How can a small binder cover greasy side chains on a protein surface while accommodating the charges beside them? That is the problem posed by a mostly helical site on a phage tail assembly protein from Pseudomonadaceae, where hydrophobic residues lie close to acidic ones.

The target sequence: MTEHSSKRWEGLSITGELQMGVYYSGLRHKTFTLRVPVAGDLVAAQELHPGAPFQMIMLEVYRRQLLSLGEIPTEAITTELLLGDLTESDLAIIADADAELEKKLAPPSAATPTGDESNTPSSATATG

The starting design, a helical minibinder of 64 residues: SLAEYIRRLIRQHPDVADRLKVILDALIELEKDGIDTIPNRVKLGQIQRPLFFVWIEIKRAERQ

Each mutant is made from the best design so far, the incumbent, and compared with it. Replacements always refer to the binder. All structures and outcomes here are computed predictions of the interface, not measurements.

## Mutant 1: positions 49 and 55

What does Arg49Lys/Trp55Ile do in the binder's third helix?

Result: It is predicted to diminish binding sharply. In the incumbent, Arg49 lies against target Pro37 and Met58 and forms a salt bridge with Asp98, while Trp55 covers target Phe54 and Gln55. The mutant cannot be placed reliably. Losing either arginine's flat guanidinium group or tryptophan's broad ring could be responsible.

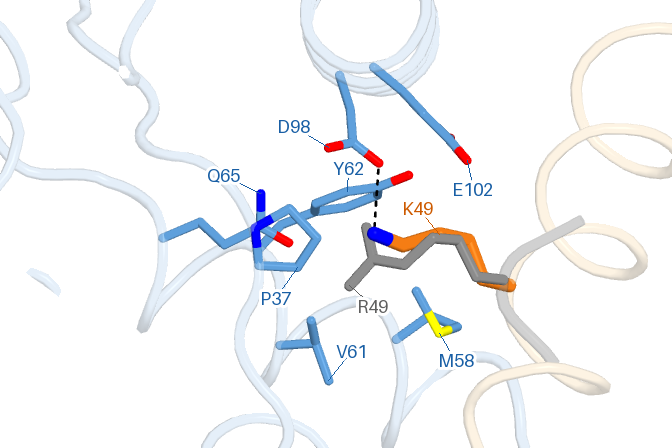
Arg49Lys, with the old side chain gray, the new one orange, and target residues including Pro37, Met58 and Asp98 blue. In every panel, a dashed line is a polar contact in that particular model; the text follows the consensus of the predictions, so the two can differ.

## Mutant 2: position 48

How does Gln48Tyr, an amide exchanged for an aromatic ring, fare?

Result: Predicted affinity is higher, and this becomes the incumbent. Gln48 hydrogen-bonds to target Gln46 and touches Phe54, whereas tyrosine reaches target Leu42, Phe54, Ile57 and Met58. The added hydrophobic burial seems to outweigh losing both that hydrogen bond and a backbone one between binder Arg41 and target Gln46.

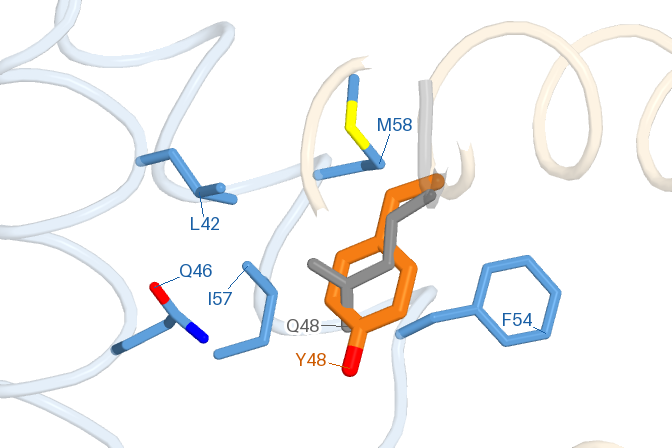
Gln48Tyr among target Leu42, Gln46, Phe54, Ile57 and Met58.

## Mutant 3: positions 51 and 52

What happens with Leu51Lys/Phe52Trp, midway along the third helix?

Result: Predicted affinity is far lower, with no dependable bound structure. Leu51 rests on target Phe54, and Phe52 nestles among target Phe54, Gln55, Met58, Tyr62 and Leu91. Lysine may bring charge into a greasy spot, or tryptophan may be too bulky.

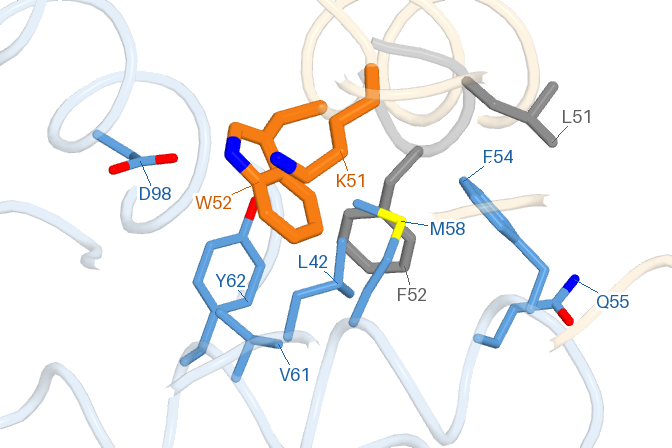
Leu51Lys/Phe52Trp near target Phe54, Gln55, Met58 and Tyr62.

## Mutant 4: positions 49 and 59

Arg49Leu/Lys59Arg removes one arginine and adds another, so what is the balance?

Result: The pair is predicted to diminish binding greatly, and its placement is uncertain. Lys59 only grazes target Glu88, but the incumbent's Arg49 pairs with target Asp98 and hydrogen-bonds to Gln65. Leucine can do neither, making it the likelier, though unproven, cause.

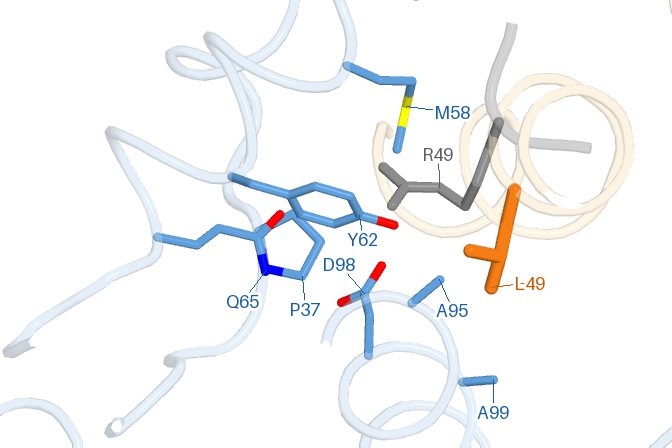
Arg49Leu near target Pro37, Met58, Gln65 and Asp98.

## Mutant 5: positions 2 and 63

What comes of Leu2Asn/Arg63His, at opposite ends of the binder?

Result: It is predicted to boost binding, and both replacements are kept. Leu2's contact with target Phe54 becomes a light touch on Pro53 and Phe54, and His63 gives up Arg63's contact with target Glu88. Binder Arg41 regains its backbone hydrogen bond to target Gln46, but the local contacts do not explain the gain.

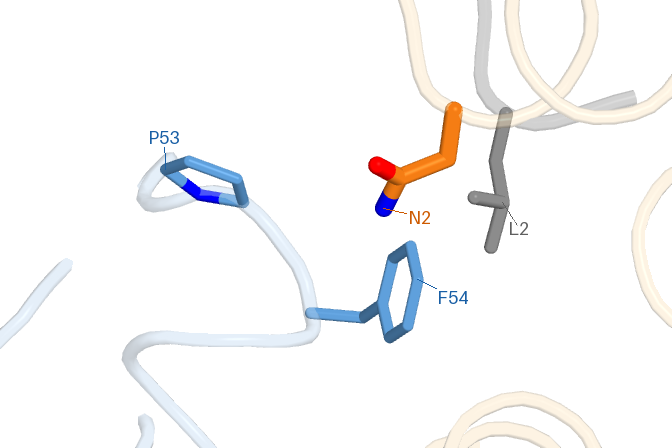
Leu2Asn beside target Pro53 and Phe54.

## Mutant 6: positions 2 and 48

How does Asn2Leu/Tyr48Glu compare?

Result: Predicted affinity is much lower. Leu2 settles back onto target Phe54. Glu48 also touches that ring, but loses tyrosine's contacts with target Ile57 and Met58. A carboxylate probably suits this nonpolar patch poorly, although the returning leucine may contribute.

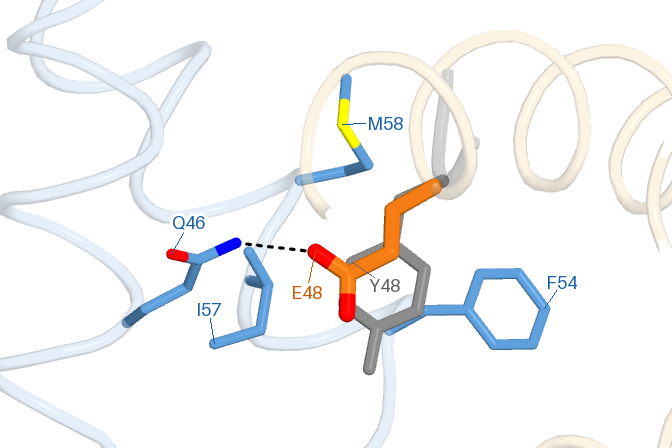
Tyr48Glu with target Gln46, Phe54, Ile57 and Met58.

## Mutant 7: positions 52 and 60

What follows from the shorter side chains of Phe52Gly/Arg60Gln?

Result: Predicted affinity falls steeply, and no convincing complex emerges. Glycine has nothing to fill Phe52's place around target Met58 and Tyr62, and neutral glutamine cannot reproduce Arg60's salt bridge with target Asp96. Either loss could matter.

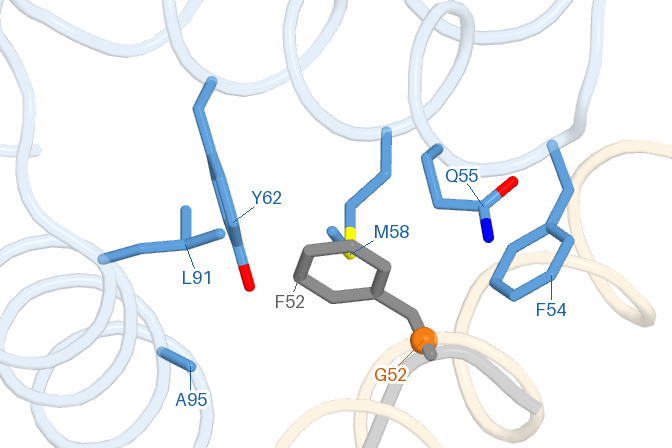
Phe52Gly amid target Phe54, Met58, Tyr62 and Leu91.

## Mutant 8: positions 51 and 55

Where does Leu51Asp/Trp55Tyr, spanning one helical turn, rank?

Result: Far below the incumbent in predicted affinity. Leu51 and Trp55 both lean on target Phe54, and a charge plus a smaller ring plausibly shelter it less well. The mutant's own contacts are too uncertain to read.

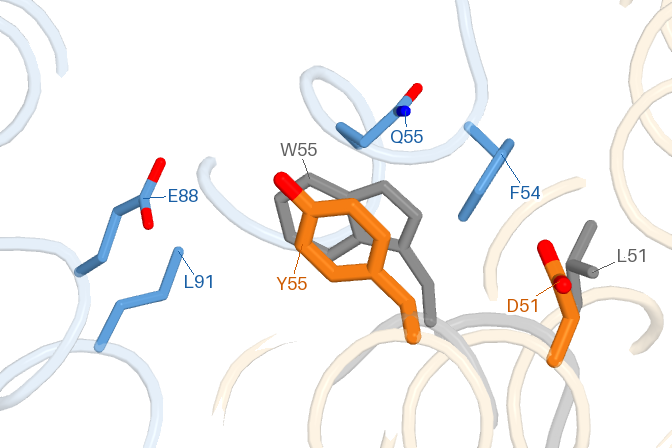
Leu51Asp/Trp55Tyr laid onto the incumbent's pose, near target Phe54, Gln55, Glu88 and Leu91.

## Mutant 9: position 42

What does trimming the third helix with Val42Ala do?

Result: It is predicted to diminish binding. Valine sits against target Ala39, while alanine merely brushes Ala39, Leu42 and Val43. Valine's branched side chain apparently fills space that a lone methyl group cannot.

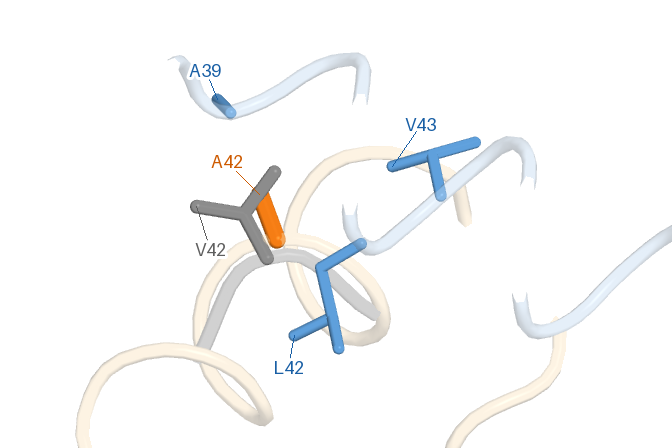
Val42Ala facing target Ala39, Leu42 and Val43.

## Mutant 10: positions 51 and 60

How does the site respond to the two new rings of Leu51Tyr/Arg60Trp?

Result: Predicted affinity is far lower, and the binding mode is unresolved. Tryptophan cannot replace Arg60's charge pairing with target Asp96, and tyrosine may fit against target Phe54 less neatly than Leu51. Their effects cannot be separated here.

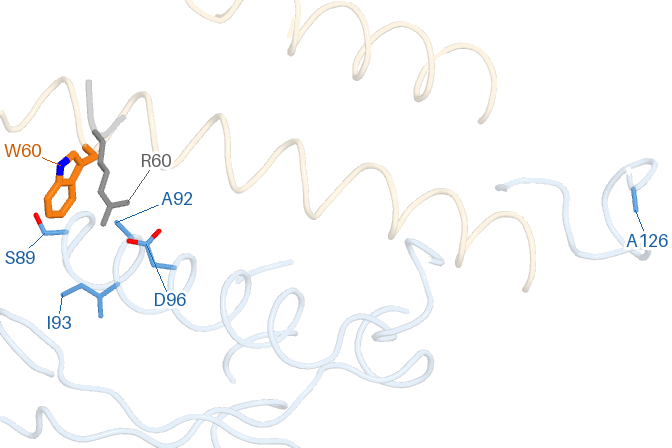
Arg60Trp near target Ala92, Ile93 and Asp96.

## Mutant 11: positions 52 and 57

What if Phe52Asp/Glu57Leu moves a negative charge along the helix?

Result: The move is predicted to diminish binding severely, leaving no trustworthy pose. Glu57 has no lasting target contact, so suspicion falls on Asp52, a small acid in place of a ring surrounded by largely hydrophobic target residues.

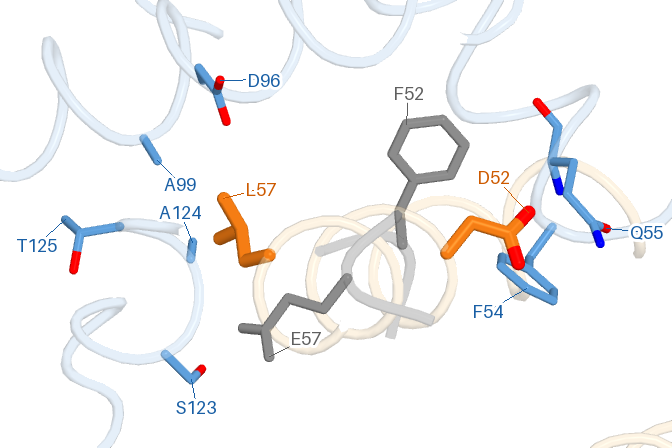
Phe52Asp/Glu57Leu laid onto the incumbent's pose, with target Phe54, Gln55, Asp96 and Ala99.

## Mutant 12: positions 38 and 41

What is the effect of Ile38Met/Arg41Tyr, early in the third helix?

Result: Predicted affinity drops a long way. Met38 loses isoleucine's faint contact with target Val43. Tyr41 meets target Ala39, abandoning arginine's salt bridge to Glu47 and backbone hydrogen bond to Gln46. Those polar links look like the greater loss, though neither replacement is tested alone.

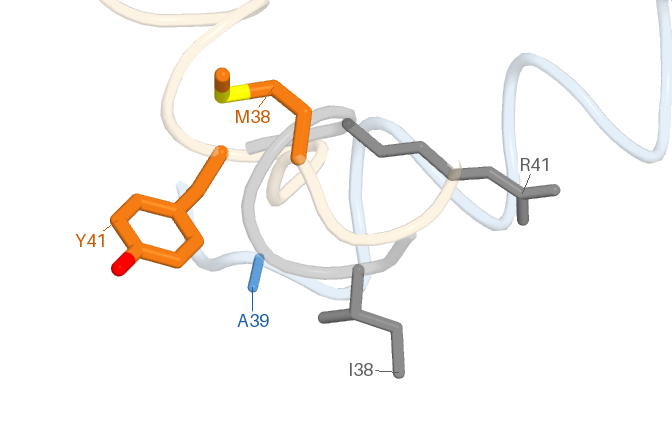
Ile38Met/Arg41Tyr near target Ala39, with the old binder laid onto the new pose.

## Mutant 13: position 52

What does Phe52Lys do by itself?

Result: It is predicted to diminish binding drastically, and the binder finds no clear seat. Lysine is long but flexible and charged, presumably a poor substitute for a flat ring among target Phe54, Met58, Tyr62 and Leu91. This time the loss belongs to position 52 alone.

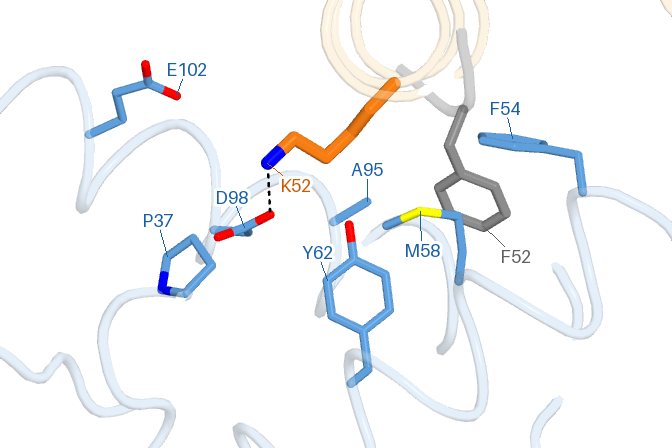
Phe52Lys with target Phe54, Met58, Tyr62 and Asp98.

## Mutant 14: positions 2 and 53

How does Asn2Trp/Phe53Val, adding one aromatic residue and removing another, turn out?

Result: Predicted affinity is much lower. Phe53 spans target Ala95, Asp98 and Ala99, but valine scarcely reaches Ala95. Binder Arg41, Phe52 and Arg60 also lose links to target Gln46, Ala95 and Asp96, respectively, suggesting a shifted interface. Gains from binder Trp2, Tyr5 and Tyr48, at target Phe54, Gln55 and Leu42 in turn, do not compensate.

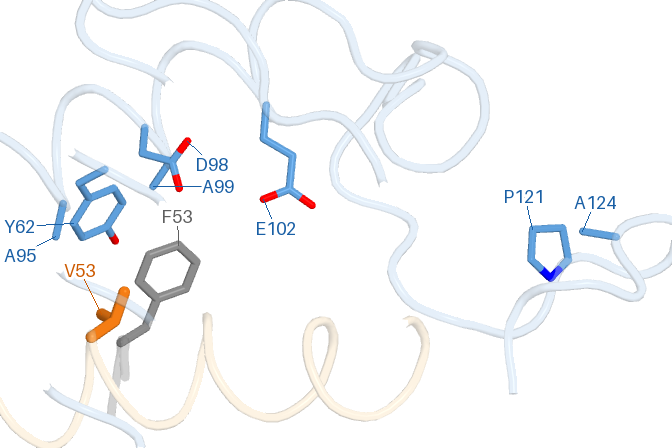
Phe53Val opposite target Ala95, Asp98 and Ala99.

## Mutant 15: positions 50 and 59

What do the two arginines of Pro50Arg/Lys59Arg do in the third helix?

Result: They are predicted to boost binding strongly, and both carry forward. Pro50 has no steady partner, whereas Arg50 forms a salt bridge with target Glu102. Arg59 turns lysine's glancing contact with target Glu88 into close packing and another salt bridge. Long, positive side chains seem well matched to these acids, and removing proline may also steady the helix. Neither replacement can take sole credit.

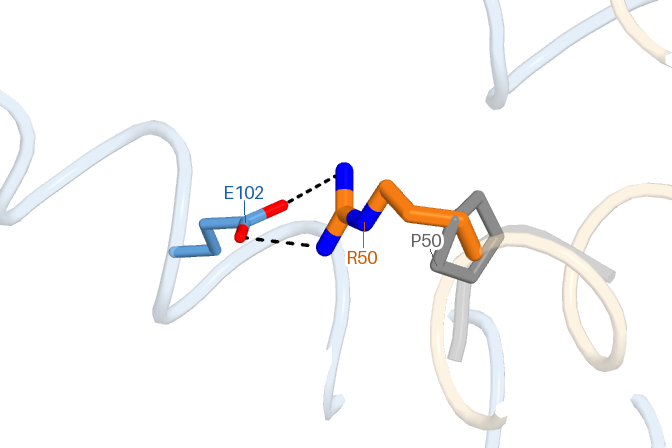
Pro50Arg beside target Glu102.

## Mutant 16: positions 12 and 19

What about Gln12Glu/Arg19Lys, in the first and second helices?

Result: Predicted affinity is essentially unchanged, and the incumbent stays. Neither position holds a persistent target contact before or after, which probably explains the tolerance.

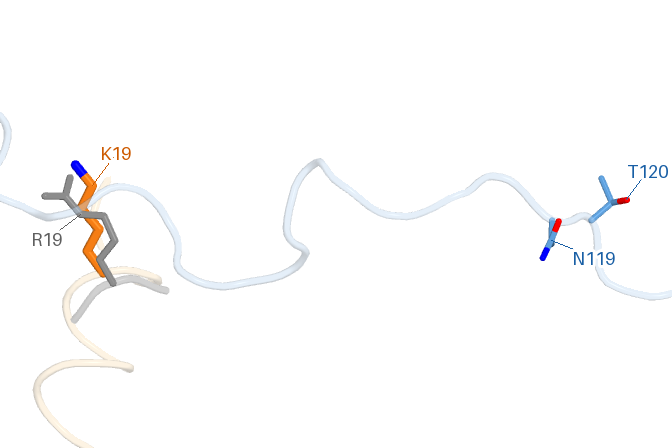
Arg19Lys with target Asn119 and Thr120.

## Mutant 17: positions 53 and 60

How does Phe53Ile/Arg60Tyr perform?

Result: It is predicted to diminish binding by a wide margin. Neither new residue stays in touch with the target, so Phe53's packing around target Ala95 and Arg60's bridge to target Asp96 both vanish. Binder Arg50 also parts from target Glu102, hinting that this stretch of helix loosens.

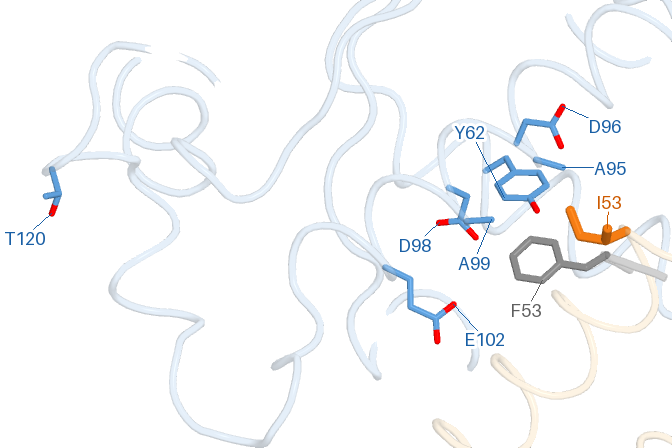
Phe53Ile near target Ala95, Asp96, Asp98 and Ala99.

## What this target wants

The best design is mutant 15, which differs from the start by Leu2Asn/Gln48Tyr/Pro50Arg/Lys59Arg/Arg63His. Its predicted affinity is far higher, and its interface is modelled with confidence.

Its sequence: SNAEYIRRLIRQHPDVADRLKVILDALIELEKDGIDTIPNRVKLGQIYRRLFFVWIEIRRAEHQ

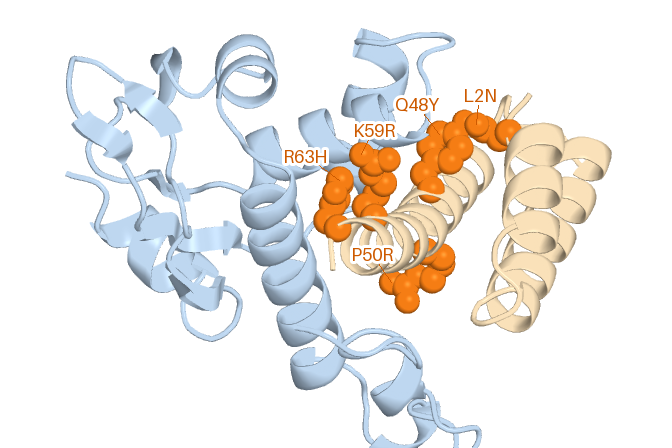
The final complex, with the target pale blue, the binder pale orange, and side chains that differ from the start as orange spheres.

The predictions favor a binder whose third helix presents a hydrophobic center. Phe52 sits among target Phe54, Met58, Tyr62 and Leu91, and Tyr48 covers target Phe54, Ile57 and Met58. Single replacements support both rings, as well as valine over alanine at binder position 42. Evidence from paired replacements also favors keeping Leu51 and Trp55 against target Phe54, and Phe53 across target Ala95 and Ala99.

Around that center, the predictions favor arginines facing the target's acids: binder Arg49 with Asp98 and Glu102, Arg50 with Glu102, Arg59 with Glu88, and Arg60 with Asp96. Binder Arg41 adds a backbone hydrogen bond to target Gln46. The individual worth of each is less certain, since all are varied in pairs.

The changes to avoid, by these predictions, are charges at binder positions 48, 51 and 52, smaller side chains in place of the central rings, and uncharged replacements for the arginines at 41, 49 and 60.